# Mutating an antibody against an AMP-binding enzyme domain

The target is an AMP-binding enzyme C-terminal domain-containing protein from an unclassified Candidatus Hydrogenedentes, and the sequence may cover just one domain. The binding site consists mostly of loops, with a helix end and a little strand.

Target sequence: MFKTGGENVFPCEIETVLEAHPAVLYSAVIAAPDNIYDEVAHAHVMVVPGAKVTVEELEAWCREHLASFRVPRILRIHPSLPLLASGKVDKLRLREMTEET

Starting antibody Fv: VH: DVQLQESGPSLVKPSQTLSLTCSVTGDSISMGLISWIRKFPGNRLEYMGYVKSNGISKYNPSLKSRISITRDTSKNQYYLDLNSVTTEDTATYYCANLDFAYWGQGTLVTVSA VL: DIVLTQSPATLSVTPGNSVSLSCRASQSIGSYLHWYQQKSHESPRLLIKAASELESGIPSRFSGSGSGTDFTLSINSVETEDFGMYFCQQYYDFPLTFGGGTKLEIK

In silico complex, binder last:
């Protein structure tokens, strides 16, 4: 849980909405610094084989299914995501990978 | 290690429903989804569709309303139902994992009067 | 649907020689192509991922190349256990599709 402009944001709620999209296989939402809102949601997505979904389509999906303050500020599609032994996305490793760029 | 095994009837009559089970053993972490693939006589392979671990499915349009792919997470089992079969559905049926690194051994299903 | 055309349909080779198998896509698929080996009464075995990435446990005499529409599976110094069917498979667009296969047989 983190705060965006004073509102509580739970990554798992956003991840559940993303993964309900037929094209989305795994997702991870991490908090990122923002000068105005303190922290904002960044979404990282892996899609199923053969999917032709765009970032714009996934952002529209989020706006349709989430309250506006929960909608990710940035959404990226990755060829793969690092996974923990539990099958969940390794958010520590993912944050390291994205901060290196 | 992940192991997949298909099971079900080897003979089905025309117009009936073909029902198969894919049983998965081992670490399920590599199983983001399960795919069903079939191989016809003459070595033609057809991708049938998938079910994600959250139960969402997608099907080859060639099979449309005839196909259902479902799962039971408590049993770690995945199911293929193909309705209204004809002799053209005679094939060896396989299940495979997300990256196609693991396949079941395959099960031959013959559709015959 | 994306059509994958494999050629030749049958390829006869003496063990120890090298061969190349072709897979051509009906449209550009980038590098979204897998190669499989399938022997009689066995399931497909993944050899090459993403056009050129050797799968873990596959001998280094296998290699893949190409992108876009033209793809090649190469087997350097064919061994007797390499005889069987070879399939390409695209995962660029749904539904996923397979090539018709190339039979590799002893000359």
């Amino acid at each position: 849980m983190f705060k965006t402009g004073g509102e509580n944001v739970f990554p798992c709620e956003i991840e559940t909405v993303l993964e309900a999209h037929p094209a989305v296989l795994y997702s991870a939402v991490i908090a990122a610094p923002d000068n105005i809102y303190d922290e904002v949601a960044h979404a990282h997505v892996m899609v199923v084989p053969g999917a032709k979904v765009t970032v714009e389509e996934l952002e529209a999906w989020c706006r349709e299914h989430l309250a506006s303050f929960r909608v990710p500020r940035i959404l990226r599609i990755h060829p793969s995501l690092p996974l923990l032994a539990s099958g969940k996305v390794d958010k520590l490793r993912l944050r390291e990978m994205t901060e290196e760029t | 290690d992940v192991q997949l095994q298909e099971s079900g009837p080897s003979l089905v009559k025309p117009s009936q429903t073909l029902s198969l089970t894919c049983s998965v053993t081992g670490d399920s972490i590599s199983m983001g989804l399960i795919s069903w693939i079939r191989k016809f006589p003459g070595n033609r392979l057809e991708y049938m569709g998938y079910v994600k671990s959250n139960g969402i499915s997608k099907y080859n349009p060639s099979l449309k309303s005839r196909i259902s792919i479902t799962r039971d997470t408590s049993k770690n089992q995945y199911y293929l139902d193909l309705n209204s079969v004809t002799t053209e559905d005679t094939a060896t049926y396989y299940c495979a994992n997300l990256d196609f690194a693991y396949w079941g051994q395959g099960t031959l299903v013959t559709v015959s009067a | 649907d994306i059509v994958l055309t494999q050629s030749p349909a049958t390829l006869s080779v003496t063990p120890g020689n090298s061969v190349s198998l072709s897979c051509r896509a009906s449209q550009s698929i980038g590098s979204y192509l897998h190669w499989y080996q399938q022997k009689s009464h066995e399931s497909p075995r993944l050899l090459i991922k993403a056009a050129s990435e050797l799968e873990s446990g596959i001998p280094s005499r296998f290699s893949g190349s190409g992108s876009g529409t033209d793809f090649t599976l190469s087997i350097n110094s064919v061994e007797t256990e390499d005889f069987g069917m070879y399939f390409c498979q695209q995962y660029y667009d749904f539904p996923l599709t397979f090539g018709g296969g190339t039979k590799l047989e002893i000359k």

Numbering runs sequentially along each chain. Antibody residues are marked heavy or light, and unmarked residues are the target's. The site spans Glu19 to Tyr26, Val48 to Lys52 and Leu83 to Gly87.

Every structure and binding outcome here is predicted rather than measured. Each variant is compared with the parent, the best design up to that point.

## 1. Light Phe94Leu

What does light Phe94Leu, in CDR-L3, do? Computed binding goes up sharply, and the variant becomes the parent. Both residues form a backbone hydrogen bond with Gly50, but leucine also packs against Gly50 and Ala51. Contact with Pro49 passes from light Leu96 to light Tyr91. A branched aliphatic side chain probably fits these small loop residues better than a flat ring.

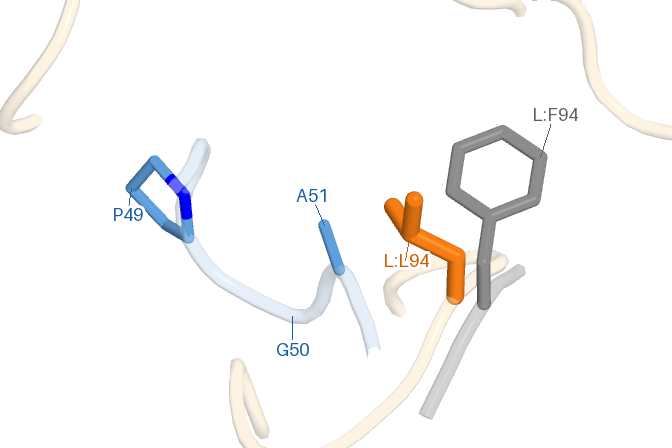
Light Phe94Leu beside target Pro49, Gly50 and Ala51, with the old side chain gray, the new one orange and target residues blue. These views use one predicted model apiece and draw its polar contacts as dashes; a bond that most other predictions lack is treated as absent in the text.

## 2. Heavy Asn54His

How does heavy Asn54His, in CDR-H2, fare? Computed binding goes down, so the parent stays. Asparagine hydrogen-bonds to the backbone of Glu19, whereas histidine only rests against that residue. The compact amide seems better placed to reach this helix end.

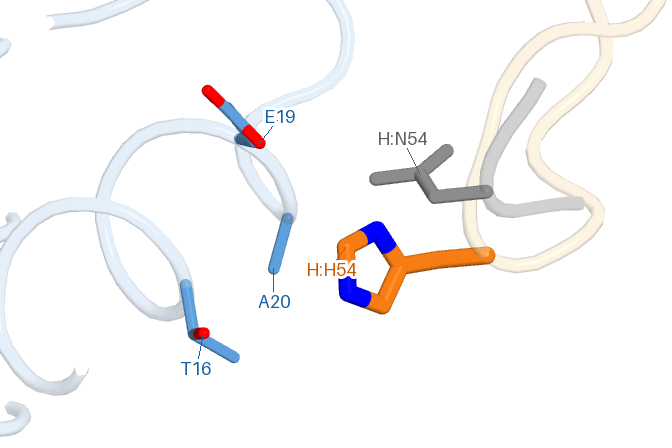
Heavy Asn54His with target Thr16, Glu19 and Ala20.

## 3. Heavy Leu98Ile and light Leu94Gly

What follows from heavy Leu98Ile in CDR-H3 together with light Leu94Gly? Computed binding goes down, and neither is kept. Isoleucine preserves the packing on Leu25 and Pro49. Glycine keeps the backbone bond to Gly50 but gives up the packing on Gly50 and Ala51. That loss may outweigh a new hydrogen bond from heavy Ser30 to Tyr26, though either mutation could contribute.

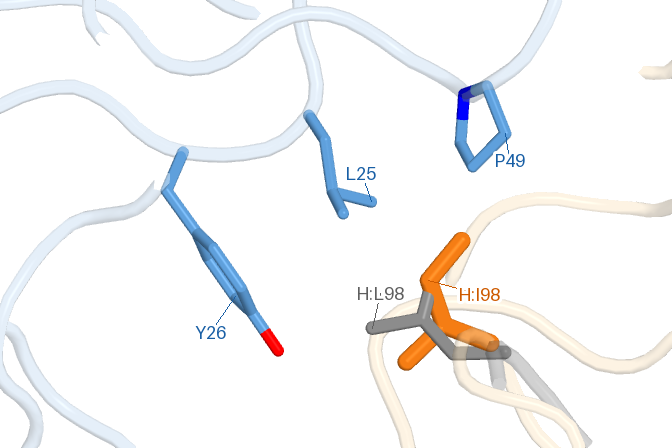
Heavy Leu98Ile with target Leu25, Tyr26 and Pro49.

## 4. Light Asp93Pro

What happens with light Asp93Pro, in CDR-L3? Computed binding goes down steeply, and the parent stands. Proline lies against target Lys52 as aspartate does, but light Tyr92 loses its backbone hydrogen bond to that lysine and light Tyr91 leaves Pro49. Proline restricts the backbone, which may pull its neighbors out of position.

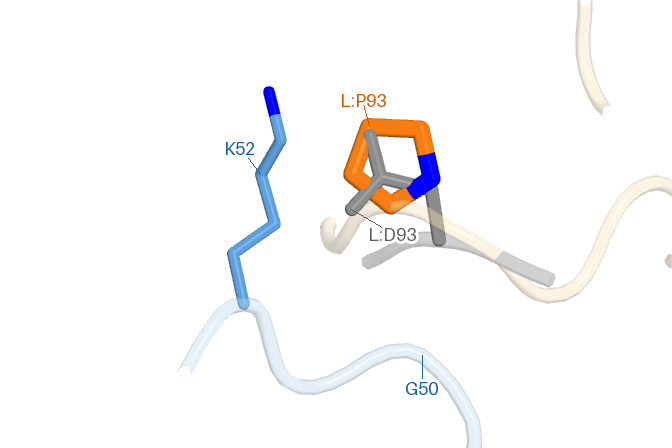
Light Asp93Pro with target Gly50 and Lys52.

## 5. Heavy Gly32His and light Leu96Tyr

What is the effect of pairing heavy Gly32His in CDR-H1 with light Leu96Tyr in CDR-L3? Computed binding goes up, and both are carried forward. The old residues only graze the target. Histidine now hydrogen-bonds to Tyr26, while tyrosine packs on Pro49 and bonds to its backbone.

The longer side chains appear to bridge gaps, although their separate contributions are unknown. The gain comes despite light Tyr91 leaving Pro49, and both light Tyr91 and light Leu94 losing their backbone bonds to Gly50.

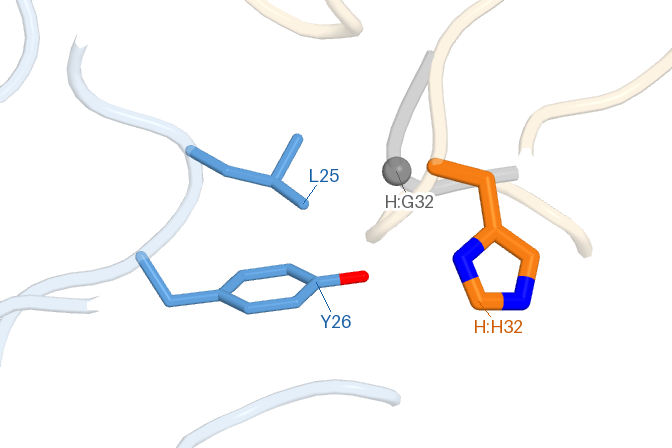
Heavy Gly32His with target Leu25 and Tyr26.

## 6. Light Leu94Tyr

Where does light Leu94Tyr take the design? Computed binding goes down a long way, so leucine stays. Leucine packs on Gly50 and Ala51, but tyrosine finds no lasting contact. Light Asp93 also leaves target Lys52 and heavy Lys52 leaves Pro22, though heavy Ile56 gains Ala20. As with the original phenylalanine, a ring seems a poor fit here.

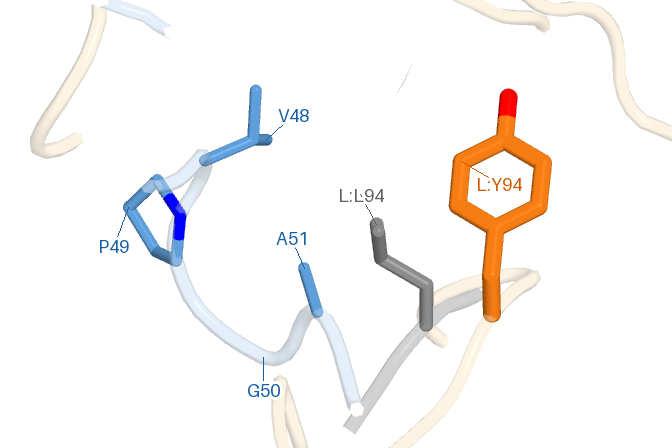
Light Leu94Tyr with target Val48 through Ala51.

## 7. Light Tyr91Ile and Tyr96Trp

How do light Tyr91Ile and light Tyr96Trp perform together? Computed binding goes down heavily, and both are discarded. In the parent, light Tyr91 only brushes Pro49 and Gly50, while light Tyr96 packs and hydrogen-bonds at Pro49. Tryptophan is bulkier and has no hydroxyl, but the variant's placement is too uncertain to trace the cause.

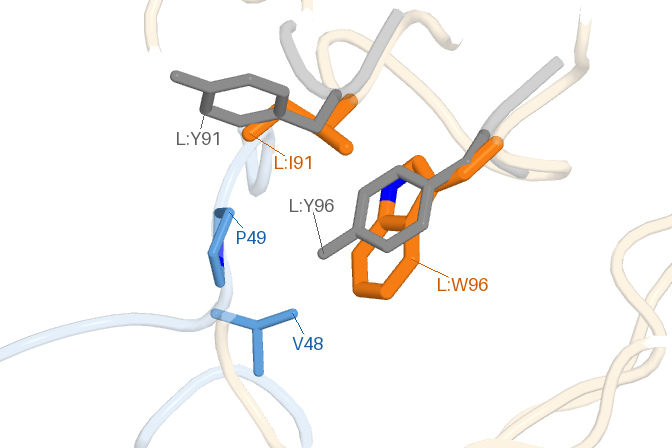
Light Tyr96Trp and light Tyr91Ile with target Val48 and Pro49.

## 8. Heavy Tyr50Phe and light Tyr96Phe

What comes of heavy Tyr50Phe in CDR-H2 plus light Tyr96Phe? The parent stays, as computed binding goes down sharply. Each mutation removes a hydroxyl: heavy Tyr50 bonds to the backbone of Pro22 while packing on Val48, and light Tyr96 bonds to the backbone of Pro49. No reliable binding arrangement emerges, which suggests that at least one hydroxyl matters.

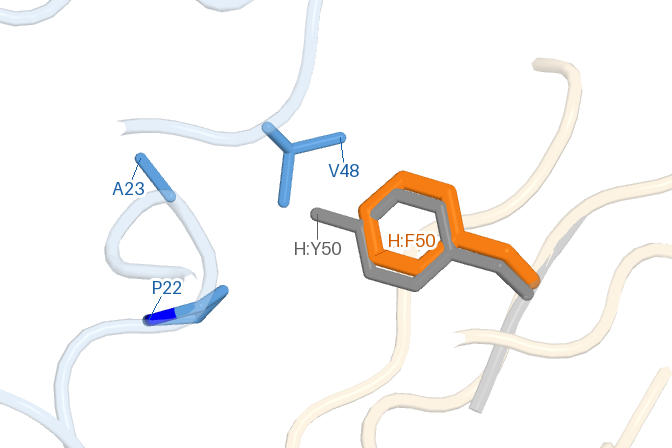
Heavy Tyr50Phe, with the variant laid onto the parent's pose, near target Pro22, Ala23 and Val48.

## 9. Heavy Lys52Phe and light Asp93Ser

What about heavy Lys52Phe in CDR-H2, combined with light Asp93Ser? Computed binding goes down by a wide margin, and the pair is dropped. Heavy Lys52 packs on Pro22 and hydrogen-bonds to the backbones of Glu19, His21 and Val24, bonds a phenyl ring cannot make. Light Asp93, which lies against target Lys52, changes too, and the resulting complex is too uncertain to apportion the loss.

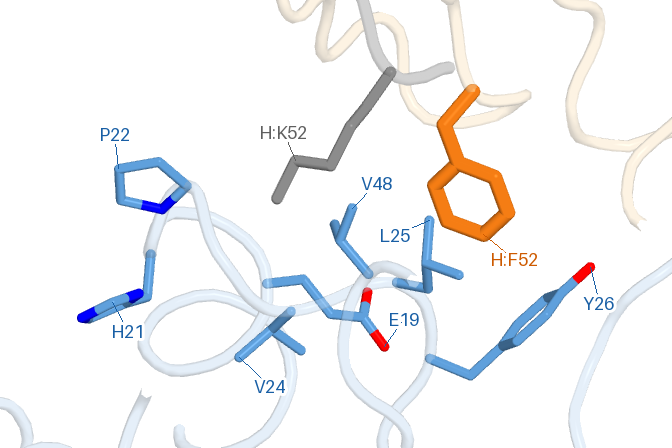
Heavy Lys52Phe with target Glu19, His21, Pro22, Val24, Leu25, Tyr26 and Val48.

## 10. Heavy Met31Arg and light Tyr96Leu

How does the design respond to heavy Met31Arg in CDR-H1 with light Tyr96Leu? Computed binding goes down greatly, leaving the parent in place. Neither residue at heavy position 31 holds a contact. Leucine only skims Pro49 and Gly50, without tyrosine's hydrogen bond, and heavy His32 loses its bond to Tyr26. Light Tyr91 regains Pro49 and Gly50, apparently too little compensation. The two mutations' effects cannot be separated.

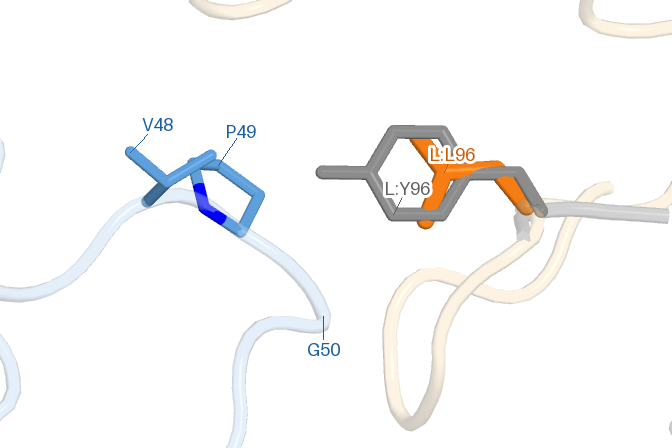
Light Tyr96Leu with target Val48, Pro49 and Gly50.

## 11. Light Asp93Ser

What does light Asp93Ser do alone? Computed binding is essentially unchanged, and the parent keeps aspartate. Serine makes only glancing contact with Gly50 and target Lys52, so aspartate's packing and charge seem dispensable. This points to heavy Lys52Phe as the likely cause of the loss in variant 9.

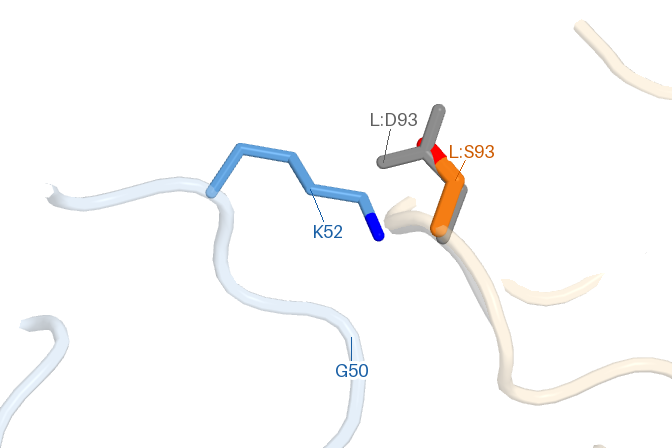
Light Asp93Ser with target Gly50 and Lys52.

## 12. Light Leu94Ile

How does light Leu94Ile compare? Computed binding holds about level, so leucine remains. Isoleucine packs on Gly50 and Ala51 just as leucine does. The position appears to suit an aliphatic side chain of this size, wherever it branches.

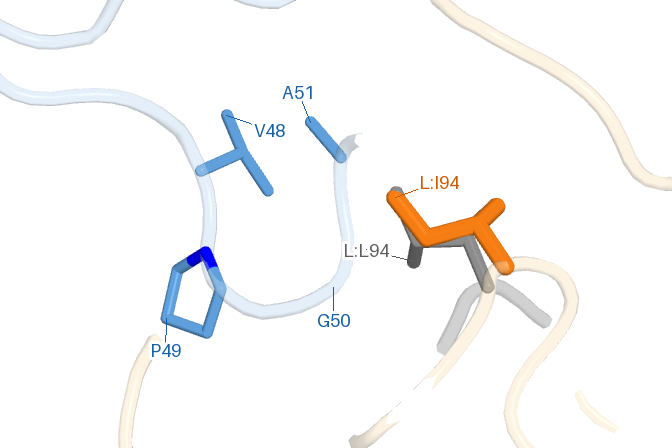
Light Leu94Ile with target Val48 through Ala51.

## 13. Heavy Ser28Ala

What results from heavy Ser28Ala, in CDR-H1? Computed binding goes up, making this the new parent. Serine has no persistent contact, whereas alanine packs on Ser86. Heavy His32 trades its hydrogen bond to Tyr26 for packing and a backbone bond at Leu25, and heavy Ile56 gains Ala20. A small nonpolar group may let the loop settle more snugly.

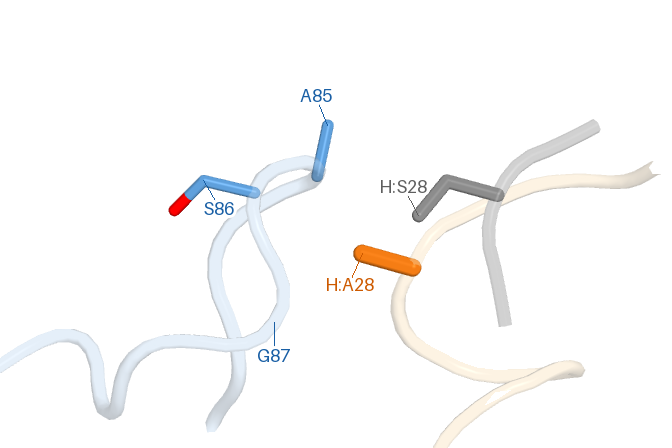
Heavy Ser28Ala with target Ala85, Ser86 and Gly87.

## 14. Heavy Tyr50Val and Lys52Ser

What do heavy Tyr50Val and heavy Lys52Ser do jointly? Computed binding goes down drastically, and neither is retained. Both replacements are probably too short to reproduce the parent's bonds to the target backbone between Glu19 and Val24. With no dependable placement for the variant, this remains an inference about the pair.

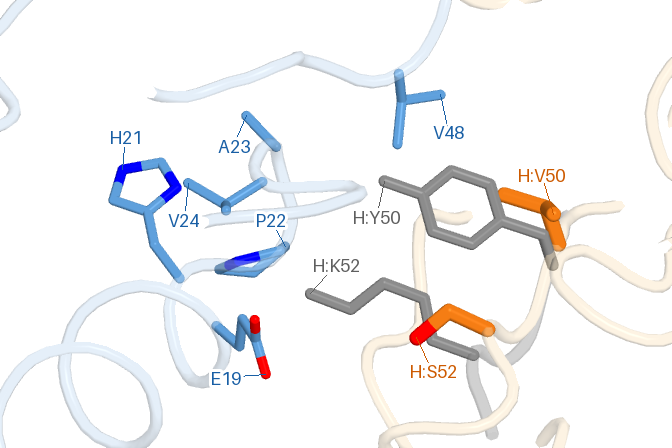
Heavy Lys52Ser and heavy Tyr50Val, with the variant laid onto the parent's pose, near target Glu19, His21 through Val24, and Val48.

## 15. Heavy Ala28Asn

How does heavy Ala28Asn turn out? Alanine stays, because computed binding goes down steeply. Asparagine loses the contact with Ser86, heavy Ile29 leaves Leu83, and heavy His32 switches its bond from the Leu25 backbone back to Tyr26. Like serine, this larger polar residue seems unable to seat the loop as alanine does.

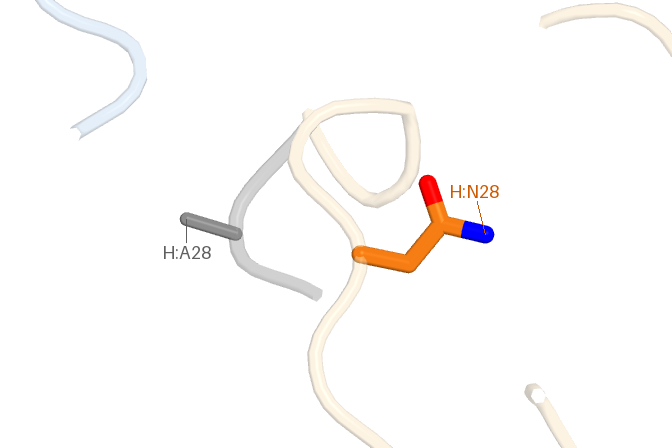
Heavy Ala28Asn, with the parent laid onto the variant's pose and no target residue near enough to draw.

## 16. Light Leu94Trp and Tyr96Ile

What happens when light Leu94Trp accompanies light Tyr96Ile? Computed binding goes down sharply, and the parent is kept. Tryptophan makes a backbone bond with Gly50 in place of leucine's packing, while isoleucine touches Pro49 without tyrosine's hydrogen bond.

The antibody shifts, taking heavy Tyr50 off Pro22 and Val48 and heavy Ile29 off Leu83. New contacts, including light Tyr32 with Pro79 and light Glu53 with Ser80, apparently do not compensate. Either mutation could drive the shift.

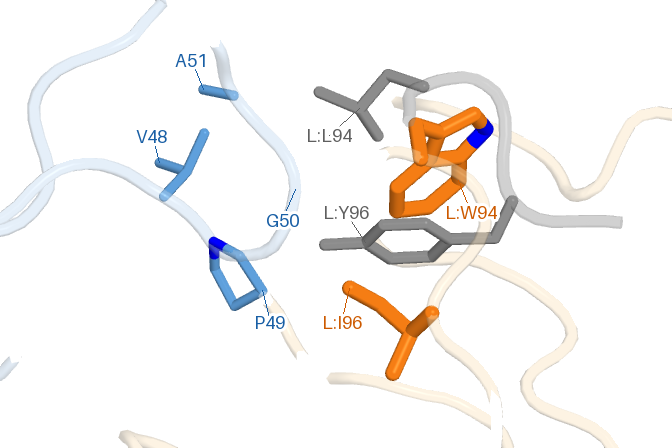
Light Leu94Trp and light Tyr96Ile with target Val48 through Ala51.

## 17. Heavy Leu33Val

What is the outcome of heavy Leu33Val, in CDR-H1? Computed binding barely moves, and the parent retains leucine. Leucine packs on Leu25 and Val48, whereas the shorter valine just brushes Leu25. Heavy Leu98 gains contact with Pro49, perhaps offsetting the loss.

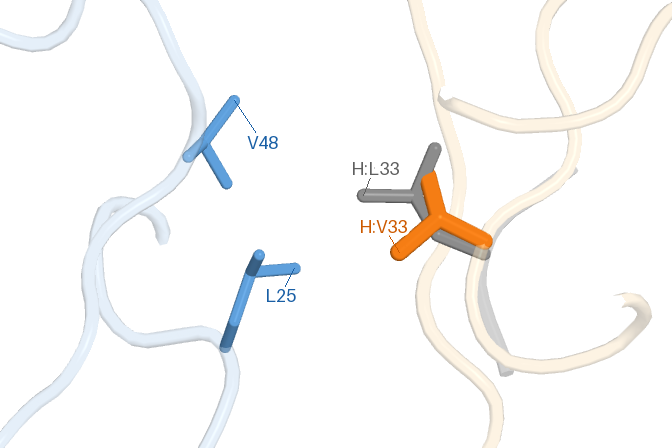
Heavy Leu33Val with target Leu25 and Val48.

## 18. Heavy Leu33Asn and light Asp93His

How do heavy Leu33Asn and light Asp93His fare together? Computed binding goes down substantially, and both are set aside. Asparagine keeps Leu25 but loses Val48, and histidine loses aspartate's contact with target Lys52. The antibody moves, with heavy Ala28 and heavy Ser30 reaching Gly87 while heavy Ile29 leaves Leu83 and heavy His32 loses its bond to Leu25. A polar amide may suit this hydrophobic patch poorly, but neither mutation is tested alone.

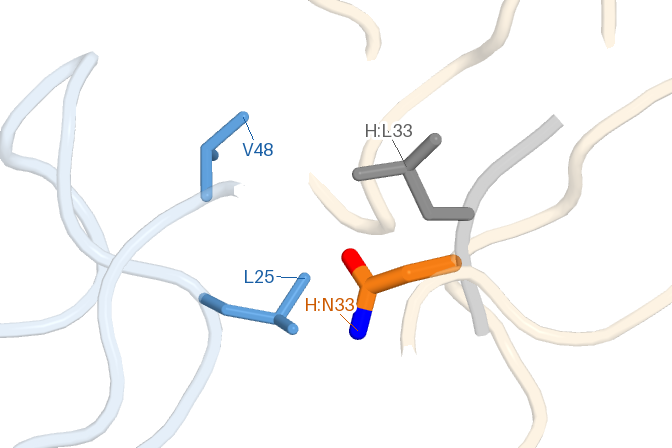
Heavy Leu33Asn with target Leu25 and Val48.

## The resulting design

The best design is variant 13, which carries heavy Ser28Ala and Gly32His with light Phe94Leu and Leu96Tyr. Its computed binding is far above the start's, and its interface is predicted with confidence.

Final sequence: VH: DVQLQESGPSLVKPSQTLSLTCSVTGDAISMHLISWIRKFPGNRLEYMGYVKSNGISKYNPSLKSRISITRDTSKNQYYLDLNSVTTEDTATYYCANLDFAYWGQGTLVTVSA VL: DIVLTQSPATLSVTPGNSVSLSCRASQSIGSYLHWYQQKSHESPRLLIKAASELESGIPSRFSGSGSGTDFTLSINSVETEDFGMYFCQQYYDLPYTFGGGTKLEIK

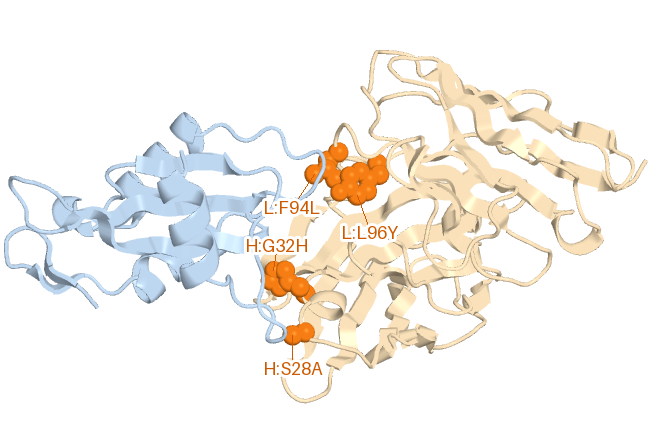
The whole final complex, with the target pale blue, the antibody pale orange and side chains that differ from the start as orange spheres.

## What this target wants

The predictions favor polar side chains that reach the target's exposed backbone. Heavy Tyr50, Lys52 and Asn54 serve the stretch from Glu19 to Val24, heavy His32 reaches Leu25, and light Tyr96 reaches Pro49. Of these, only heavy Asn54 is changed in isolation, so the case for the others rests on paired mutations.

Around those bonds, the predictions favor modest nonpolar side chains: leucine or isoleucine at light 94 against Gly50 and Ala51, alanine at heavy 28 against Ser86, and leucine or valine at heavy 33 near Leu25. Heavy Ile29 on Leu83 and heavy Leu98 on Leu25 add further packing. Light 93 accepts aspartate or serine.

The predictions argue against aromatic rings at light 94, proline at light 93, polar residues at heavy 28, and replacements that give up the side-chain hydrogen bonds to the target's backbone.